# Mutational analysis of an antibody Fv against ketosteroid isomerase

The target was bacterial ketosteroid isomerase: MSLARFAFTTALALASAAAGAAPSNAELKQQVADTERAFAATMQQRDLAAFSTFLSDETVFYSGPVPLRGKEQVTAFWKKFYEGREAPFSWEPDQVDVIDSGTLAHSSGPVYDPKGKLIARFNSVWRQEAPGKWRIVFDKGQDVCDCKK

The starting Fv, numbered sequentially along each chain, was: VH: EVQLQESGPSLVKPSQTLSLTCSVTGDSITNYEWSWIRKFPGNKLEYMGYIYSTGSTYYHPSLKSRISITRDTSKNQYYLQLNSVTTEDTATYYCASRMGRVWGAGTTVTVSS VL: DIVLTQSPATLSVTPGDSVSLSCRASQSVGVILHWYQQKSHESPRLLIKYAKVLLSGIPSRFSGSGSGTDFTLSINSVETEDFGMYFCQQRQGNPLTFGGGTKLEIK

Backbone model:
Amino acid sequence: MSLARFAFTTALALASAAAGAAPSNAELKQQVADTERAFAATMQQRDLAAFSTFLSDETVFYSGPVPLRGKEQVTAFWKKFYEGREAPFSWEPDQVDVIDSGTLAHSSGPVYDPKGKLIARFNSVWRQEAPGKWRIVFDKGQDVCDCKK
Amino acid sequence: EVQLQESGPSLVKPSQTLSLTCSVTGDSITNYEWSWIRKFPGNKLEYMGYIYSTGSTYYHPSLKSRISITRDTSKNQYYLQLNSVTTEDTATYYCASRMGRVWGAGTTVTVSS
Amino acid sequence: DIVLTQSPATLSVTPGDSVSLSCRASQSVGVILHWYQQKSHESPRLLIKYAKVLLSGIPSRFSGSGSGTDFTLSINSVETEDFGMYFCQQRQGNPLTFGGGTKLEIK
């Protein structure tokens, strides 16, 4: 029986592990911003397979007339945006917030047309499914100007 | 078609404030996000900072204590202020859309006594 | 800061030659790496976005490749209008950074 590893870690190793184990909120914000940028890059690269890897199994997207639920529905609907050489839009995050537990994050930012004109804002909710591994659980856009329409 | 034009002094004395204007034509300034970029002697490029659609800003950490980027939507212009300049701020200054699609012609600013 | 190192610093060629320009990042930028051209007395022009996507109006003799830390800009059969400076830029992380540039010049 290998008792040295359990006795070795009881008092002192726990204190050391706790002191250095968890990323700060600022570090988590950076992880989510980087993940959102990588997610947006799949559109520019025309890579639908990569797009789907950012989705939670239980993701909900408000892209169509009714909510799209799960990877299969979302990927099937978004396939049309990945067809052709030119991406129909681009986006990047300008705001990221992570809740104190580190389990959920909200990101938002501008959506641009192919000429770089601002046309909408995106809003995404990410869940940390493993350390450093974020997947989208909600996605919803908002038009840039909804004044008197 | 969106076009950008820098304007401002070509000579600024050390310790003074450099103030530049970017005039935007062809579309509303609110439809894009904007940056200031400079090219030093020796061809090094630096992103100084940018202004997001929300009006919030990001500044290069080395400049954060002395830079300000603002916009005036009624004039369709955005601005750079760089305080306490030294000879090391001598560069060609460009305004550009944040995505890098549209650039001004650039304006050369010399910081000298 | 993410440092981008371009090589070679200068590349002397004859029109008609094919060339490759290197950009290496100090840490992974995924594919969020862009290429600019700047001719003498002109402003920079975006050529390639996201490592490999040519912008509209850029000649097909230009192409890009790479991911992570190693990226290449290729020009197949250099033309006289192609001489000038080439810069890579990353937008993966703030501050946004440029490489030191490669000067493409006539031999």

All structures and binding effects were computed predictions, presumably reasonable but not measured.

## VL I32Y + VL Q92E

As a result of VL I32Y + VL Q92E, predicted affinity was neither gained nor lost. Where VL Ile32 had only packed against target Arg37, tyrosine also hydrogen-bonded to its backbone and reached target Ala41. VL Glu92 exchanged glutamine's hydrogen bonds with target Asp34 and Arg37 for a salt bridge to Arg37, but repulsion from Asp34 may have offset any benefit. The pose shifted, and the starting design remained the current lead.

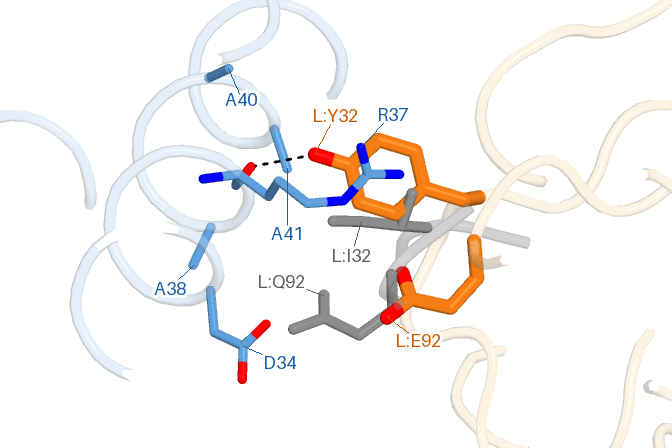
VL I32Y + VL Q92E near target Asp34, Arg37 and Ala41, with old side chains gray, new ones orange and target residues blue. The close-ups each come from a single predicted structure, whose polar contacts are dashed; the text goes by what most predictions agree on, which may be fewer bonds.

## VL V53H + VL Q92K

VL V53H + VL Q92K was evaluated for its effect on binding, and the prediction was strongly unfavorable. VL Val53 had only grazed target Gln44, whereas histidine hydrogen-bonded to its backbone and packed against Gln44 and Gln45. VL Lys92 formed a salt bridge with target Asp34. Although VL Lys52 lost its packing against target Gln45, the contacts did not explain so large a decline.

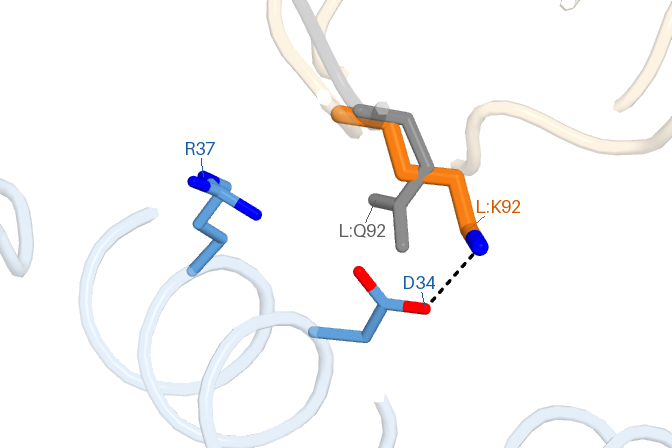
VL Q92K beside target Asp34 and Arg37.

## VH Y32G + VL Y50L

The main finding for VH Y32G + VL Y50L was that it greatly weakened the modelled interaction. VH Tyr32 had rested against target Gly116 and Lys117, and VL Tyr50 against target Ala41 and Gln44. The variant could not be placed reliably, suggesting that one or both rings helped to seat the Fv.

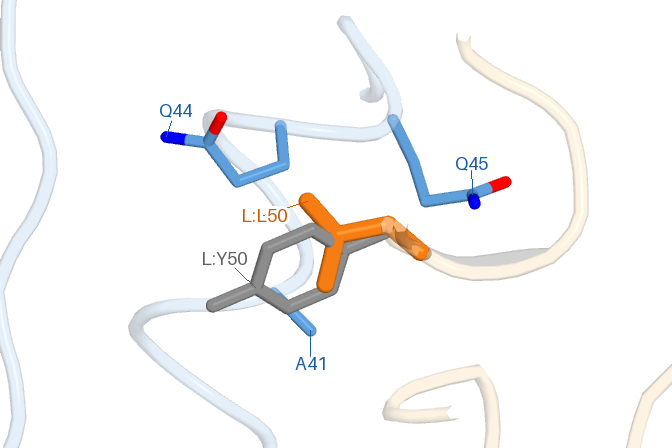
VL Y50L overlaid on the earlier pose, with target Ala41, Gln44 and Gln45.

## VH S53A + VL I32W

For VH S53A + VL I32W, the computed binding verdict was favorable. VL Trp32 kept isoleucine's packing against target Arg37, hydrogen-bonded to its backbone and extended to target Ala40 and Glu92. VH Ala53, like serine, only brushed target Leu118. The broad indole ring, with its hydrogen-bond donor, plausibly suited this surface, although neither mutation was tested alone. This variant became the current lead.

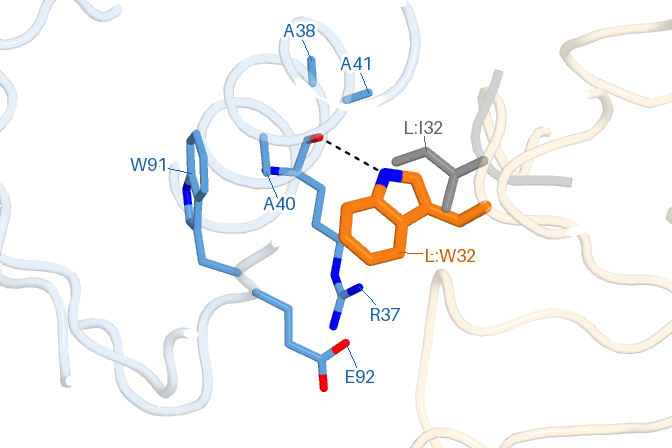
VL I32W among target Arg37, Ala40 and Glu92.

## VH R98N + VL K52T

VH R98N + VL K52T was predicted to disfavor complex formation. VH Arg98 had formed a salt bridge with target Glu92 and a hydrogen bond with target Tyr112, but the shorter, neutral asparagine scarcely reached either. VL Thr52 retained lysine's hydrogen bond to target Gln45 without its packing. Either loss could have contributed.

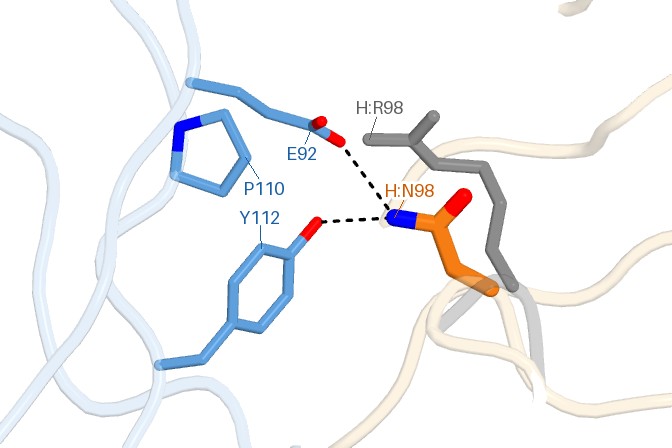
VH R98N near target Glu92, Pro110 and Tyr112.

## VL S56V + VL Q92W

With VL S56V + VL Q92W, expected affinity stayed about the same. VL Val56 made marginal contact with target Glu86, where serine had had no stable partner. VL Trp92 gave up the hydrogen bond to target Asp34 but packed against Asp34 and Arg37, possibly an even exchange. Neither mutation was carried forward.

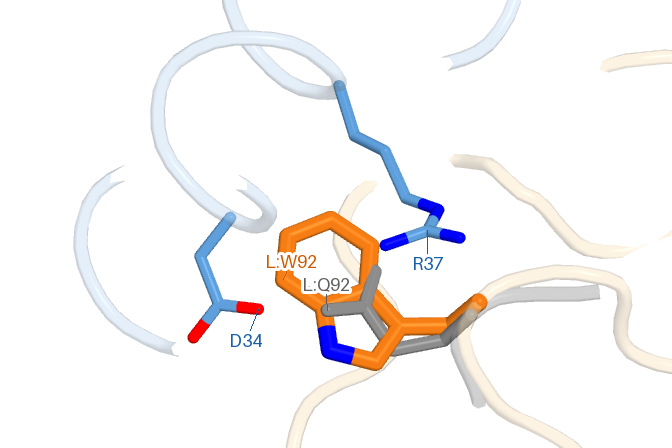
VL Q92W beside target Asp34 and Arg37.

## VL V53S + VL Q92E

When VL V53S + VL Q92E was evaluated for binding, the predicted effect was unfavorable. VL Ser53 replaced valine's faint contacts with a hydrogen bond to the backbone of target Gln44. VL Glu92 again paired with target Arg37 while approaching the like-charged Asp34. Meanwhile, VL Trp32 lost its bond to the target Arg37 backbone and its packing against target Glu92, which may have compounded the repulsion.

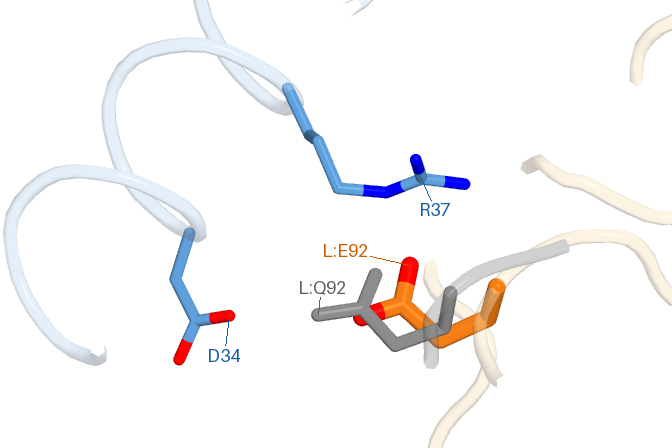
VL Q92E beside target Asp34 and Arg37.

## VH R98Q

The key result for VH R98Q was that it weakened the predicted interaction. Glutamine made no lasting target contact, forfeiting arginine's salt bridge to target Glu92 and hydrogen bond to target Tyr112. This single mutation isolated the contribution of VH Arg98 and, in line with the asparagine variant, suggested a need for both reach and positive charge.

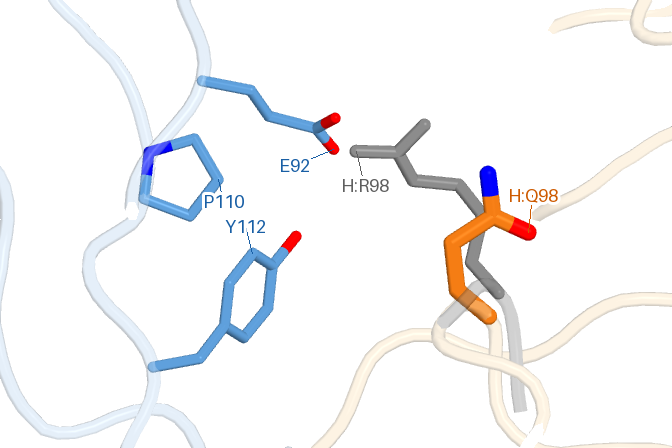
VH R98Q near target Glu92, Pro110 and Tyr112.

## VH M99E + VL R91W

For VH M99E + VL R91W, the modelled binding verdict was strongly unfavorable. VH Glu99 still touched target Gly116 but lost methionine's packing against target Tyr112. VL Trp91 replaced the salt bridge to target Glu92 with packing, and VH Glu33 stopped packing against target Tyr112 and Leu118. Adding an acid while removing a base probably suited the surroundings of target Glu92 poorly.

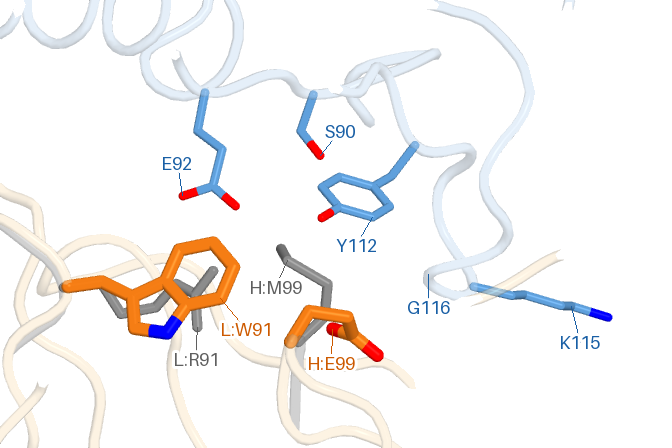
VH M99E + VL R91W with target Glu92, Tyr112 and Gly116.

## VH E33D

VH E33D was expected to favor complex formation. Aspartate preserved glutamate's hydrogen bond and packing with target Tyr112 but no longer reached target Leu118, and the VL Gln92 backbone lost its bond to target Arg37. These contacts did not explain the gain, although a shorter side chain may sacrifice less flexibility on binding. The mutation joined VH S53A + VL I32W in the current lead.

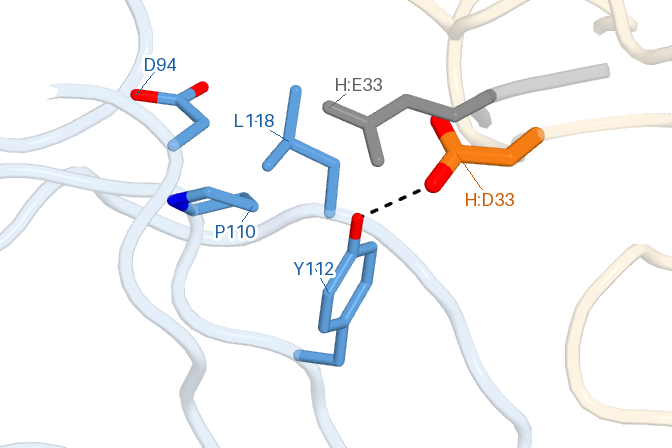
VH E33D among target Asp94, Tyr112 and Leu118.

## VH Y32S + VH A53L

As a result of VH Y32S + VH A53L, much predicted affinity was lost. No reliable pose emerged. Serine removed the ring that had lain against target Gly116 and Lys117, while leucine may have crowded target Leu118, against which VH Ala53 had packed in the current lead.

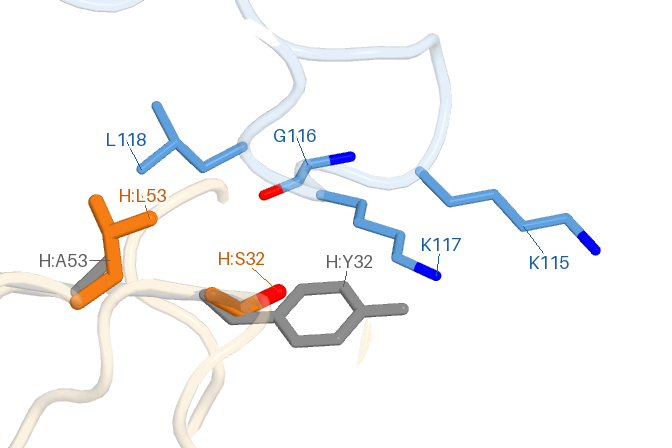
VH Y32S + VH A53L overlaid on the earlier pose, with target Gly116, Lys117 and Leu118.

## VL W32D + VL K52L

VL W32D + VL K52L was assessed for binding, and the computed call was unfavorable. VL Asp32 kept none of tryptophan's contacts with target Arg37 and Glu92. VL Leu52 packed against target Gln45 but lacked lysine's hydrogen bond. New contacts elsewhere, including a salt bridge between VL Lys49 and target Glu86, apparently did not compensate.

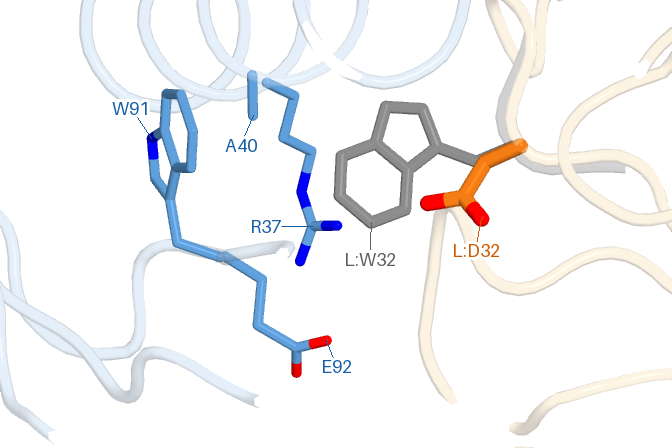
VL W32D among target Arg37, Ala40 and Glu92.

## VH R101Y + VL Q92R

The main finding for VH R101Y + VL Q92R was that it strengthened the predicted interaction. VH Tyr101 traded arginine's hydrogen bond to the target Pro114 backbone for packing against target Lys115 and Gly116. VL Arg92 turned the hydrogen bond with target Asp34 into a salt bridge, and its backbone again bonded to target Arg37.

Together, these gains seemingly outweighed losing the VL Arg91 salt bridge to target Glu92 and the VL Lys52 hydrogen bond to target Gln45. Both mutations entered the current lead.

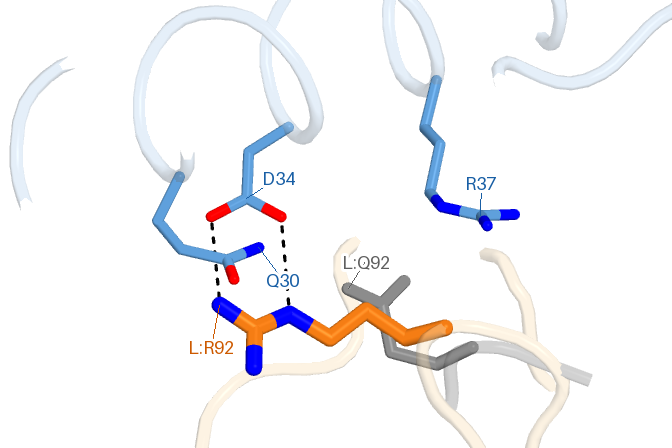
VL Q92R near target Gln30, Asp34 and Arg37.

## VL Y50F + VL R92I

For VL Y50F + VL R92I, the predicted binding verdict was unfavorable. VL Phe50 still packed against target Gln44, but its backbone no longer hydrogen-bonded to target Gln45. VL Ile92 packed against target Arg37 and gave up the salt bridge to Asp34. Nonpolar contact appeared to be a poor substitute for these polar interactions.

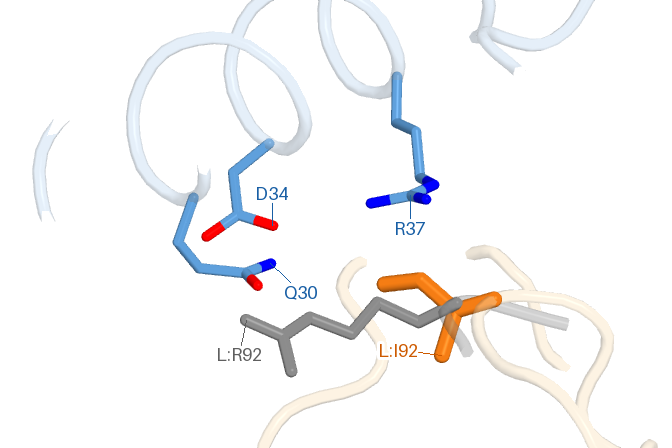
VL R92I near target Gln30, Asp34 and Arg37.

## VH Y101V + VL W32I

VH Y101V + VL W32I was predicted to disfavor complex formation. VH Val101 only skimmed the target loop that tyrosine had covered. Restoring VL Ile32 preserved packing against target Arg37 but removed the bond to its backbone and the contact with target Glu92. Both smaller side chains probably covered too little surface, though their effects were not separated.

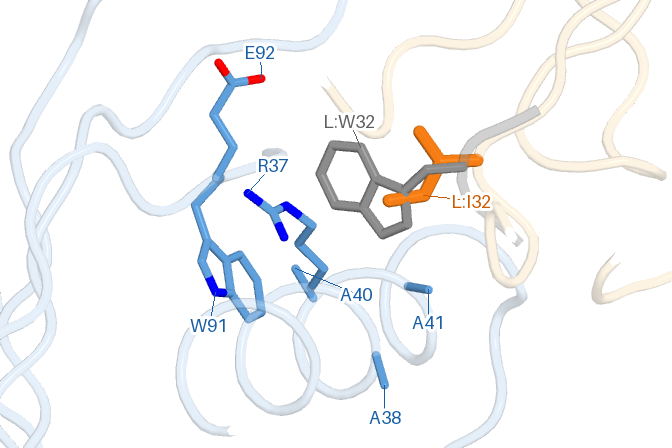
VL W32I among target Arg37, Ala40 and Glu92.

## VH E33D + VH S53A + VH R101Y + VL I32W + VL Q92R

The best design combined these mutations, had a confidently modelled interface and was predicted to bind far better than the starting Fv.

Its sequence was: VH: EVQLQESGPSLVKPSQTLSLTCSVTGDSITNYDWSWIRKFPGNKLEYMGYIYATGSTYYHPSLKSRISITRDTSKNQYYLQLNSVTTEDTATYYCASRMGYVWGAGTTVTVSS VL: DIVLTQSPATLSVTPGDSVSLSCRASQSVGVWLHWYQQKSHESPRLLIKYAKVLLSGIPSRFSGSGSGTDFTLSINSVETEDFGMYFCQQRRGNPLTFGGGTKLEIK

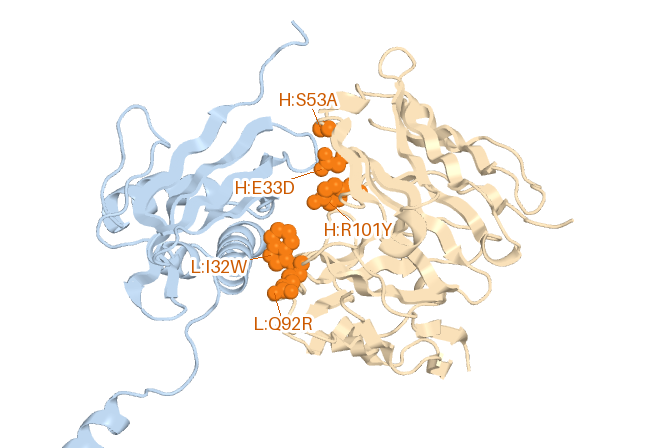
The final complex, with the target pale blue, the Fv pale orange and the mutated side chains as orange spheres.

## What the predictions favored

Along the target segment from Tyr112 to Leu118, the predictions favored tyrosines at VH 32 and VH 101 against the loop, with the short acid VH Asp33 and hydrophobic VH Met99 against target Tyr112. Small VH Ala53 fitted beside target Leu118, while VH Asp27 and VH Asn31, never varied, held target Lys117 and Leu118. Target Glu92 was best served by the long, positive VH Arg98.

Along the target helix, the preferred residues were VL Trp32 against Arg37, VL Arg92 opposite Asp34, and VL Tyr50, Lys52 and Val53 around target Gln44 and Gln45. Positive charge at VL 92 was no guarantee, since lysine fared much worse when paired with VL V53H.

Only the preferences at VH 33 and VH 98 rested on single mutations, and the others were inferred from pairs. With that caveat, the predictions argued against shrinking the interface aromatics, especially VH Tyr32, neutralizing VH Arg98, placing polar residues at VL 53, or combining an acid at VH 99 with the loss of VL Arg91.